Side-chain swaps in a minibinder against a Leptospira RHS repeat protein

The target is an RHS repeat domain-containing protein from Leptospira santarosai.

Target sequence: GRVKKETRTILAISSGNPLPTETQGPYITETRYDLLGRVTRIDYPEHPISHGRMRACYEYGSAGYISGISVQVNTNGILPGYCNKDIVESINYNEFGQTATVTLGNGIATSYSYDVKGRMVRLNSSGDVNGNTKVLQDAVYSFNPNNNITNISNT

Starting binder sequence: MKSLEERAEELLEKLIEAMQEAVKEAINEAAKRNPEYFRPGRLQRKIRKKFKSFMDKFYDELDELLRSN

This is the structural model for those sequences.
Amino acid sequence: GRVKKETRTILAISSGNPLPTETQGPYITETRYDLLGRVTRIDYPEHPISHGRMRACYEYGSAGYISGISVQVNTNGILPGYCNKDIVESINYNEFGQTATVTLGNGIATSYSYDVKGRMVRLNSSGDVNGNTKVLQDAVYSFNPNNNITNISNT
Amino acid sequence: MKSLEERAEELLEKLIEAMQEAVKEAINEAAKRNPEYFRPGRLQRKIRKKFKSFMDKFYDELDELLRSN
Repeated sequence: GRVKKETRTILAISSGNPLPTETQGPYITETRYDLLGRVTRIDYPEHPISHGRMRACYEYGSAGYISGISVQVNTNGILPGYCNKDIVESINYNEFGQTATVTLGNGIATSYSYDVKGRMVRLNSSGDVNGNTKVLQDAVYSFNPNNNITNISNT
Repeated sequence: MKSLEERAEELLEKLIEAMQEAVKEAINEAAKRNPEYFRPGRLQRKIRKKFKSFMDKFYDELDELLRSN
């Protein structure tokens, strides 16, 4: 069965004195888990003026690794809906469980290359700048026999 | 000049950008680690802590904006 939620209460403290109990509502964080005990959703506490809440949602790929992250942010006293704003659209892994590609919700895409010893030798990120795809980072790494980086070549 | 709604939307955009950048940085750091020590649960825990910190800051700023207008 699925674990549905976890509730925690936190008392607020200000100016060296605890707030009166009537003004210190519980700050409730609700956490949901899947059948394997992995966190799939966190609902953060309601805020005192906006009454808004944030929800973070986490997705997992077939190998059990995190594959997506999204949020729902309410700014106007509405309870959280479904997560609809991507922080991470996707994370893909190679056959060894290492990160191969990442796409962020803002369109920035990163690819990672590894040598036969599994060390990351290249990181390439691209994104949209004024309607054009632009390489934002292209780093190439070199290693010594002790697996310490000896050179970083950036373009 | 900017409306209250425009200012709140700017705060939300900053929150989303901060979350996206923090996750990118966390994944890049995880990709640099020796593959024998890669732990997906550690990555997610770091991300959750960062999100809570960013969320707290965002709502504190939103509450201040609403109080002052």

All structures and changes in binding described here are computed predictions, and none comes from a laboratory measurement.

Trial 1. L66N and R67I alter the end of helix 2 in the starting design, the current lead. Binder Leu66 has no stable partner, and Arg67 only grazes target Ile49. The variant ranks worse. Asn66 now rests on Ile49, while binder Tyr59 loses target Gly52 and Arg53 and hydrogen-bonds to the Pro45 backbone instead. That rearrangement may cost more than the new contact supplies.

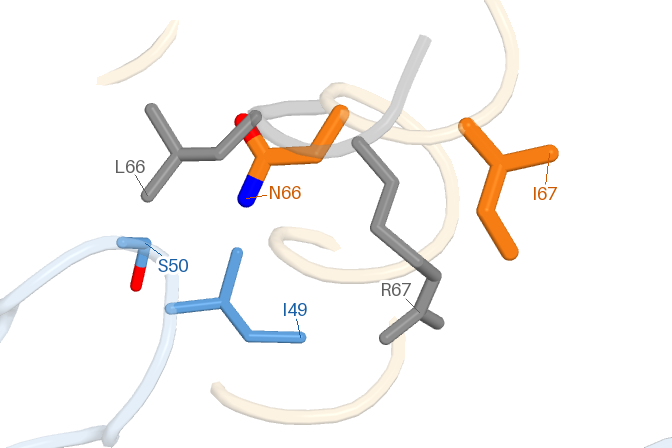
L66N and R67I near target Ile49 and Ser50, with the old binder overlaid on the new pose, old side chains in gray, new ones in orange and target residues in blue. Each close-up shows one of several predicted models, with close polar atoms joined by dashes; only those that persist from model to model count as bonds in the text.

Trial 2. Q20N, F38H and I47Y are made together. Binder Gln20, in helix 1, hydrogen-bonds to target Asn106 and the Asp86 backbone and lies against Ile87. The binder's loop residue Phe38 brushes target Gly97, and its Ile47, in helix 2, meets target Ile69. Computed binding goes down sharply, and the binder can no longer be placed reliably. Asparagine may be too short for the hydrogen bonds, or tyrosine too bulky beside Ile69.

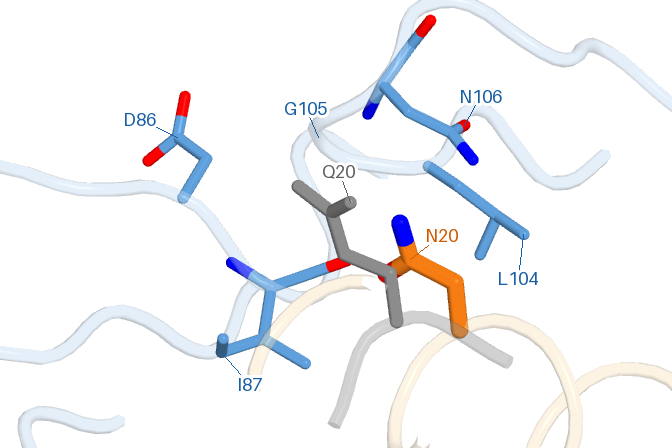
Q20N with target Asp86, Ile87 and Asn106.

Trial 3. V23G and Y59L change one residue on each helix. Binder Val23 sits on target Ile87 and Val88. Binder Tyr59 lies against target His47, Gly52 and Arg53 and hydrogen-bonds to the Arg53 and Asn74 backbones. The pair is predicted to destabilize the complex greatly. Gly23 makes no lasting contact, and Leu59 keeps only His47. Lost packing at either site could be responsible, and glycine also tends to loosen a helix.

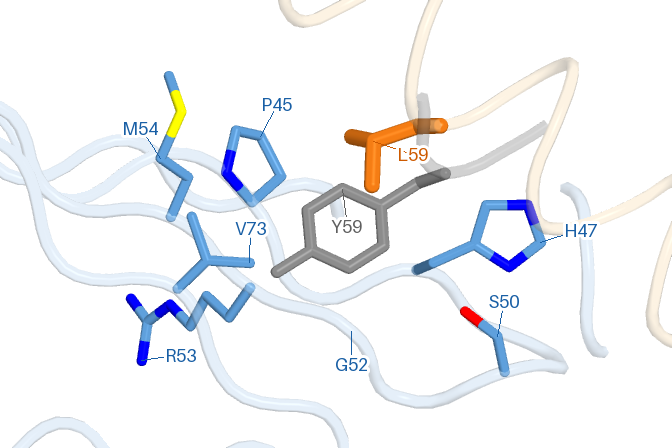
Y59L with target His47, Gly52 and Arg53.

Trial 4. P35Q, P40L and D63W replace both loop prolines and an aspartate in helix 2, which touch target Gly118, Tyr65 and Ile49, respectively. The result is inferior by the score. Trp63 spreads over target Thr23, His47 and Ile49, but neither new loop residue holds a contact. Proline restricts the backbone, so a looser loop may outweigh the added tryptophan surface.

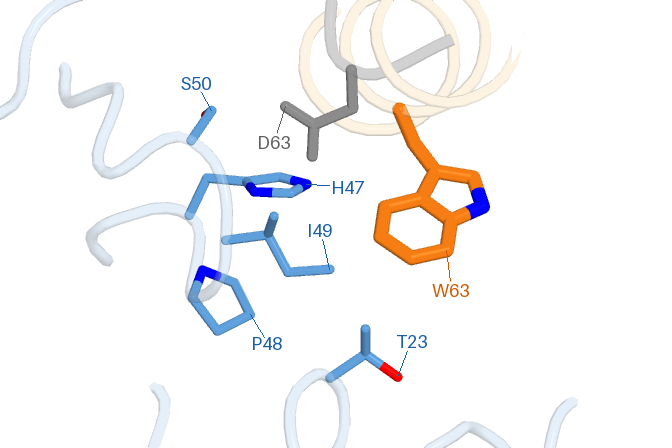
D63W with target Thr23, His47 and Ile49.

Trial 5. I16L and I27V are conservative swaps in helix 1. Binder Ile16 contacts target Lys85 and Ile87, and binder Ile27 contacts target Ile91, Thr99 and Val102. This design ranks far worse than the current lead. The binder shifts, Leu16 loses Ile87, and Val27 trades Ile91 for target Tyr112. Both residues remain hydrophobic, which suggests that shape matters at one or both sites.

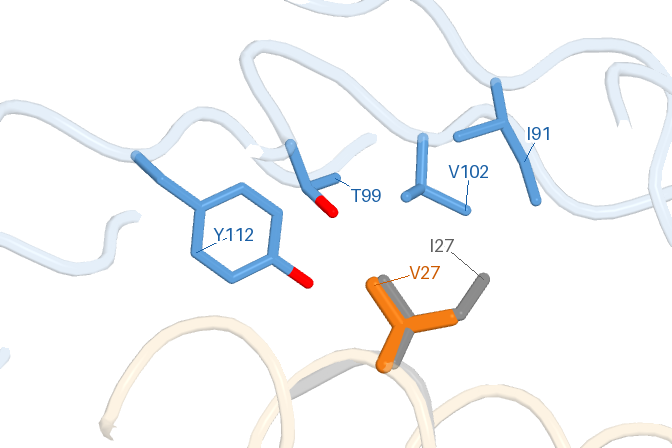
I27V with target Ile91, Thr99, Val102 and Tyr112.

Trial 6. I27L is combined with K32A and D56N. Binder Ile27 lies on target Ile91, Thr99 and Val102, binder Lys32 on target Met120 and Tyr141, and binder Asp56 just reaches target His47. Computed binding is about unchanged, and the swaps are not kept. Leu27 retains Ile91 and Val102, Ala32 only skims Met120, and Asn56 has no regular partner. Leucine seems an adequate substitute here, and the lysine's packing appears dispensable.

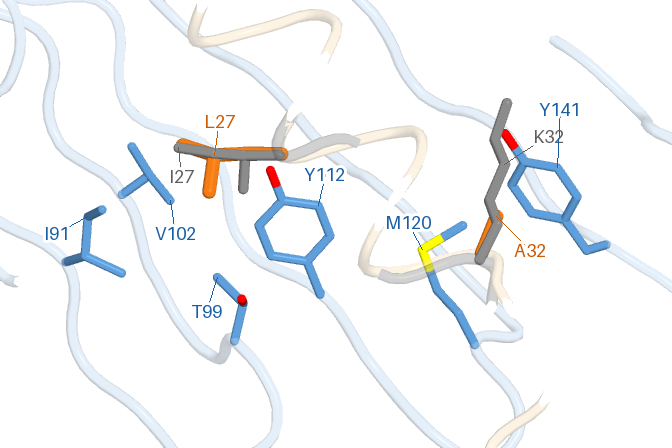
I27L and K32A with target Ile91, Val102, Met120 and Tyr141.

Trial 7. Q20K, P40V and I47M replace the glutamine that bonds to target Asp86 and Asn106, the proline on target Tyr65 and the isoleucine on target Ile69. The variant is far inferior by the score. Its position on the target is too uncertain for contacts to explain the loss. As in trial 2, binder positions 20 and 47 change together, so neither can be singled out.

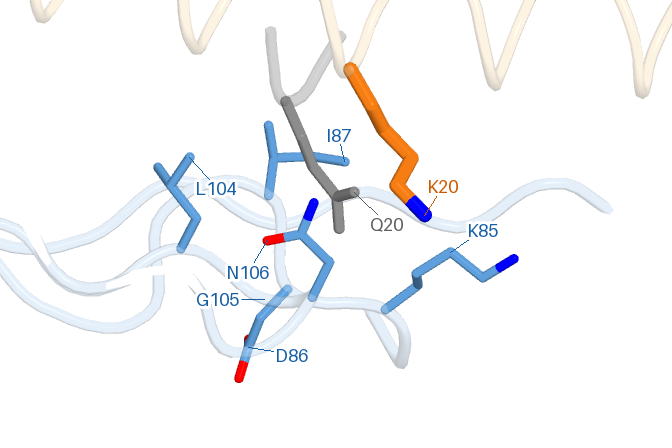
Q20K with target Lys85, Asp86, Ile87 and Asn106.

Trial 8. The swaps are M19L, K24F and L43W. Binder Met19 touches target Met54 and Ile87, binder Lys24 touches target Leu104, and binder Leu43 makes slight contact with target Ile66. The design ranks about level with the current lead, which is retained. In a shifted pose, Phe24 adds target Ile108 and Ser125 and Trp43 reaches target Ile91, but Leu19 loses Met54 and binder Gln20 loses its bond to target Asn106. The gains and losses may cancel.

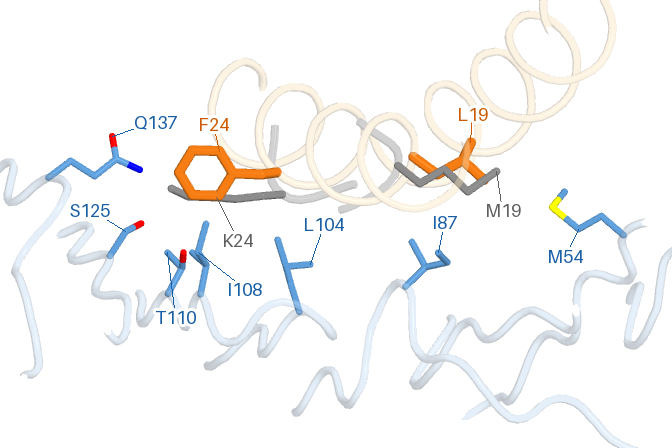
K24F and M19L with target Met54, Ile87, Leu104, Ile108 and Ser125.

Trial 9. M19V and V23R alter adjacent turns of helix 1, where binder Met19 and Val23 together cover target Met54, Ile87 and Val88. Computed binding goes down steeply, and no dependable bound arrangement emerges. A likely cause is the long, charged arginine facing a hydrophobic patch, although the shorter Val19 may contribute.

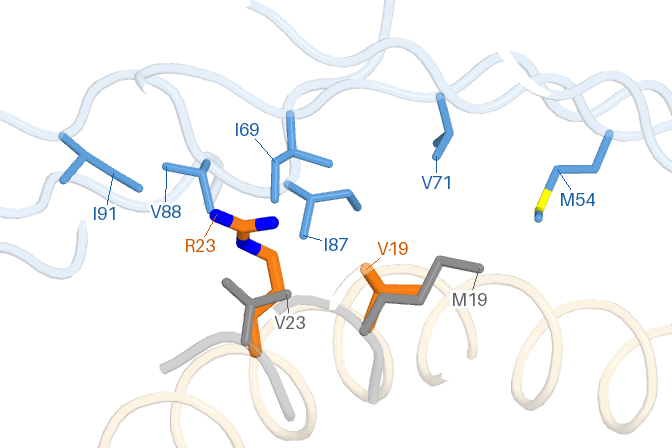
V23R and M19V, overlaid on the earlier design's pose, with target Met54, Ile87 and Val88.

Trial 10. R48K and D63E preserve charge in helix 2. Binder Arg48 lies along target Ile42 and Tyr58, and binder Asp63 touches target Ile49. The swaps are predicted to destabilize the complex. Lys48 keeps Tyr58 and hydrogen-bonds to target Tyr60, and Glu63 forms a salt bridge with target Arg8. However, the binder moves, and its Met19 and Val23 lose target Met54 and Ile87, respectively. The new polar contacts apparently do not repay the lost packing.

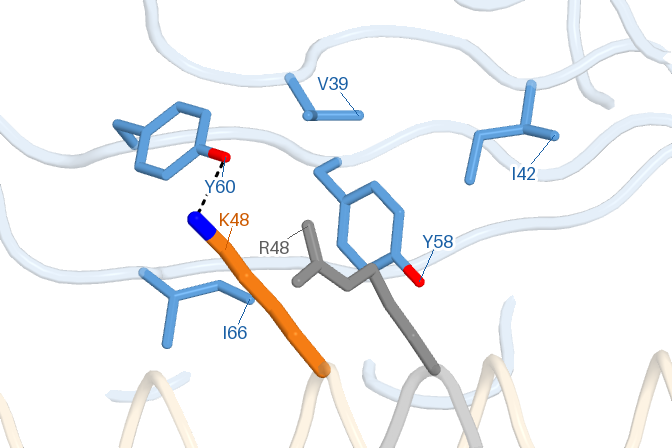
R48K with target Ile42, Tyr58 and Tyr60.

Trial 11. I27Y and K52M replace the isoleucine on target Ile91, Thr99 and Val102 and the lysine on target Tyr44. The score is essentially the same, so the current lead stands. Both new residues keep their predecessors' partners. Binder position 27 seems to have room for a ring, and position 52 probably uses its aliphatic chain more than its charge.

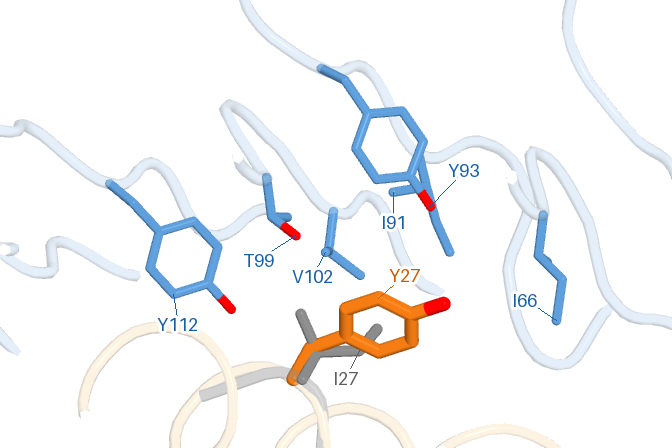
I27Y with target Ile91, Thr99 and Val102.

Trial 12. N28E and R48E put a glutamate on each helix. Binder Asn28 hydrogen-bonds to target Tyr112 and touches Leu123, while binder Arg48 rests on target Ile42 and Tyr58. Computed binding holds roughly steady, and neither swap is carried forward. Both glutamates preserve the packing. The Tyr112 bond is lost, perhaps offset by one from binder Lys24 to target Gln137. Positive charge at binder position 48 seems unnecessary in this setting.

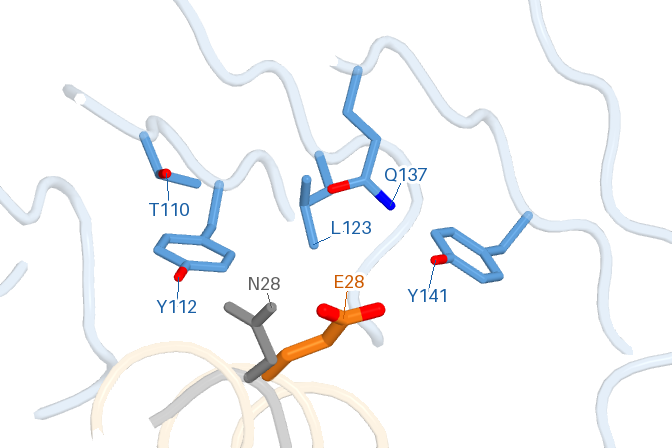
N28E with target Tyr112, Leu123 and Gln137.

Trial 13. P35V and F38E change only the binder's loop, where Pro35 contacts target Gly118 and Phe38 lightly meets target Gly97. The variant ranks far worse. Neither replacement engages the target consistently, and the binder slips, with its Val23 leaving target Ile87 and its Phe58 leaving target Val73. These distant effects suggest that the loop helps to position both helices.

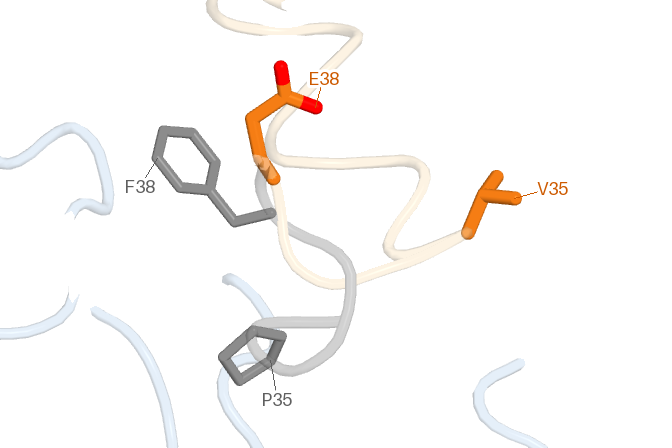
P35V and F38E, with the old binder overlaid on the new pose and no target residue near enough to draw.

Trial 14. A31R, P35M and D63E replace residues that touch target Tyr112, Gly118 and Ile49, respectively. They are predicted to destabilize the complex severely, leaving the binder's placement unresolved. Arginine may crowd Tyr112 where alanine fits, but the other positions also change in earlier losing variants, so the cause is uncertain.

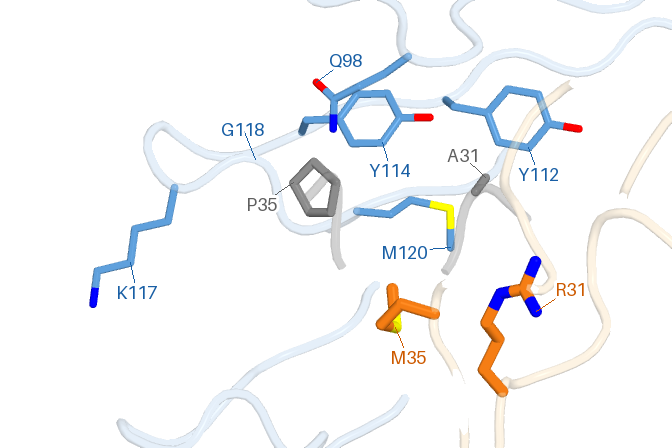
A31R and P35M, overlaid on the earlier design's pose, with target Tyr112, Gly118 and Met120.

Trial 15. L12I and F58N alter residues on different helices that both rest on target Val73. Computed binding goes down. Ile12 still meets Val73, whereas Asn58 leaves it and only brushes target Met54. The pose changes, and binder Gln20 loses its bond to target Asn106. Exchanging a large hydrophobic ring for a small amide is plausibly the greater disturbance.

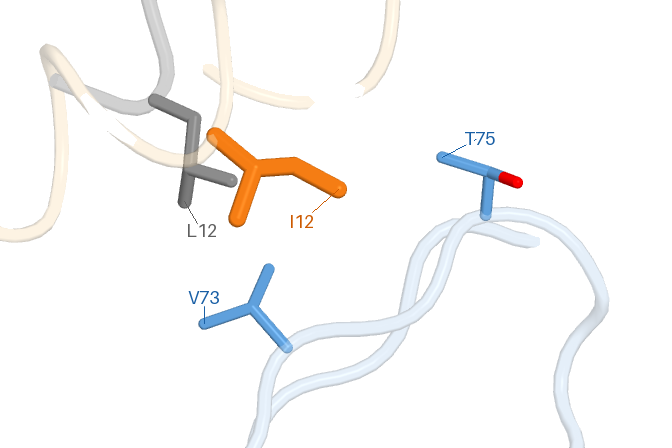
L12I with target Val73 and Thr75.

Trial 16. L12F and I16F place rings where binder Leu12 contacts target Val73 and binder Ile16 contacts target Lys85 and Ile87. By the score, the design is greatly inferior. Both rings keep those partners, and Phe16 adds target Val71, but the binder is displaced and its Gln20 no longer bonds to target Asp86 or Asn106. The extra bulk may push helix 1 out of register.

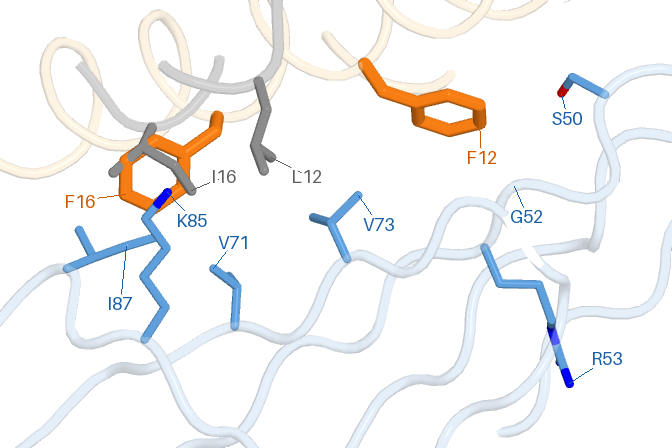
I16F and L12F with target Val71, Val73, Lys85 and Ile87.

Trial 17. I16V shortens the side chain on target Lys85 and Ile87, and A31S adds a hydroxyl to the one on target Tyr112. The pair ranks worse. Ser31 keeps its contact, but Val16 loses Ile87, and binder Tyr59 lets go of target Gly52 and Arg53. Together with the leucine and phenylalanine variants, this suggests that position 16 suits isoleucine's shape, though it is never changed alone.

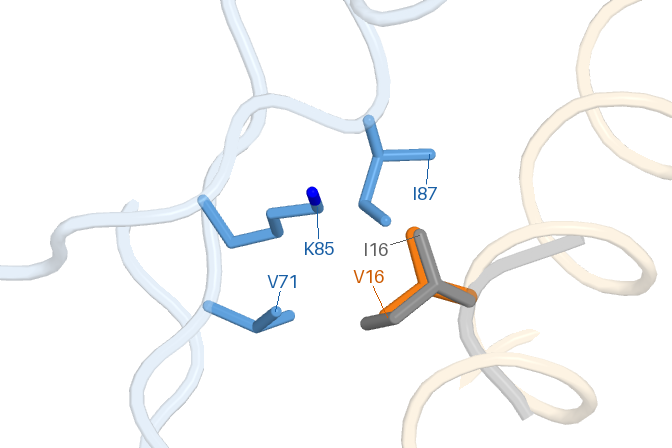
I16V with target Val71, Lys85 and Ile87.

Trial 18. Q20R and M55L are applied to the current lead, still the starting design. Binder Gln20 bonds to target Asn106 and the Asp86 backbone and touches Ile87, while binder Met55 lies on target Tyr44 and Met54. Computed binding goes up, and the variant becomes the current lead. Leu55 keeps the same partners. Arg20 retains the Asp86 bond and lies along target Ile87, Gly105 and Asn106, while binder Glu17 takes over the Asn106 bond. Binder Lys24 and Lys32 gain hydrogen bonds to target Gln137 and Tyr141, respectively. Arginine's reach and multiple hydrogen-bond donors may support this network, but its effect cannot be separated from leucine's.

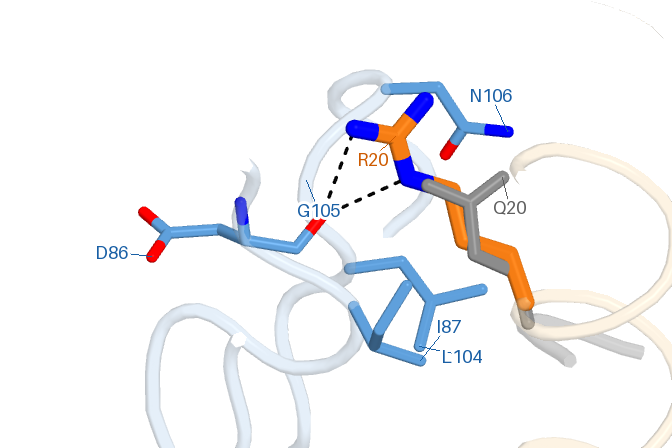
Q20R with target Asp86, Ile87, Gly105 and Asn106.

Trial 19. M1G, K24A and Y59F are added to the current lead. Binder Met1 has no persistent contact, and Lys24 touches target Leu104 and Ile108 and bonds to Gln137. Binder Tyr59 lies on target His47, Gly52 and Arg53, bonding to the Arg53 backbone. The swaps are predicted to stabilize the complex and are kept. Gly1 remains free, Ala24 keeps only Leu104, and Phe59 preserves the ring's packing and adds target Thr75. Elsewhere, binder Met19, Glu36 and Phe51 gain target Val71, Tyr65 and Ala56, respectively. The ring at position 59 seems to matter more than its hydroxyl, and alanine may favor the helix, although no swap is isolated.

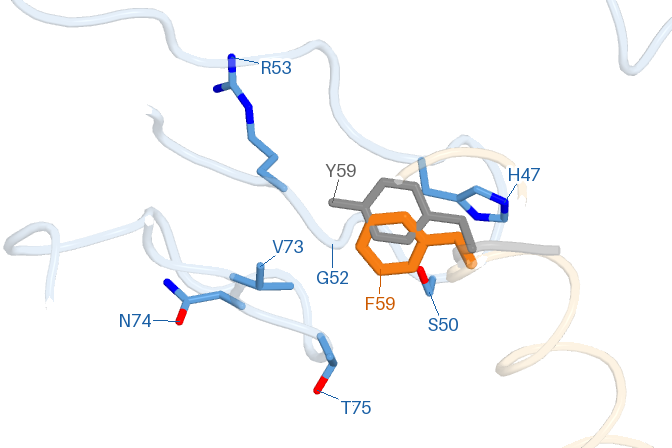
Y59F with target His47, Gly52, Arg53 and Thr75.

The best design overall is that of trial 19, which carries M1G, Q20R, K24A, M55L and Y59F. It ranks far better than the starting design, and its interface is predicted with confidence.

Final binder sequence: GKSLEERAEELLEKLIEAMREAVAEAINEAAKRNPEYFRPGRLQRKIRKKFKSFLDKFFDELDELLRSN

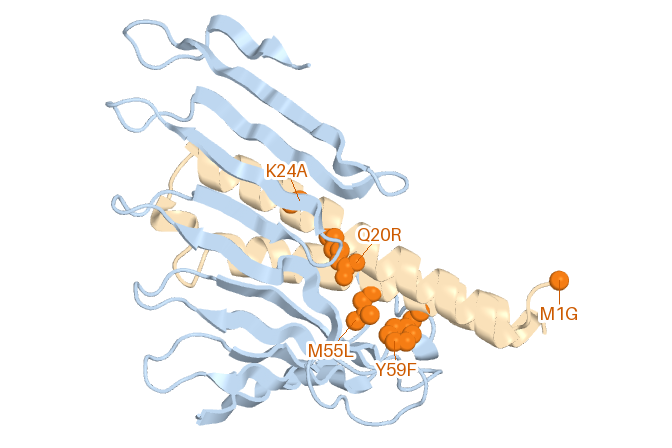
The final complex, with the target in pale blue, the binder in pale orange and side chains that differ from the start as orange spheres.

The predictions favor two helices that present well-fitted hydrophobic side chains to the target's strands, although every preference is inferred from combined swaps. Binder Ile16, Met19, Val23, Phe51 and Leu55 cover the patch around target Met54, Val71 and Ile87. At binder position 20, the favored residue is an arginine reaching the target's Asp86 backbone, supported by binder Glu17 bonding to target Asn106. Position 59 suits an aromatic ring against target His47, Gly52 and Arg53, with no need for a hydroxyl. Position 27 accepts isoleucine, leucine or tyrosine on target Val102, and alanine suits position 31 beside target Tyr112. Binder positions 24, 28, 32 and 52 appear more tolerant.

The predictions also favor keeping Pro35, Phe38 and Pro40 in the binder's loop and a hydrophobic residue at position 58. They disfavor variants with glycine or arginine at position 23, paired rings at 12 and 16, or replacements for Ile16, Ile47 or Asp63. New contacts at the rim appear to be worth little when they come at the expense of the central packing.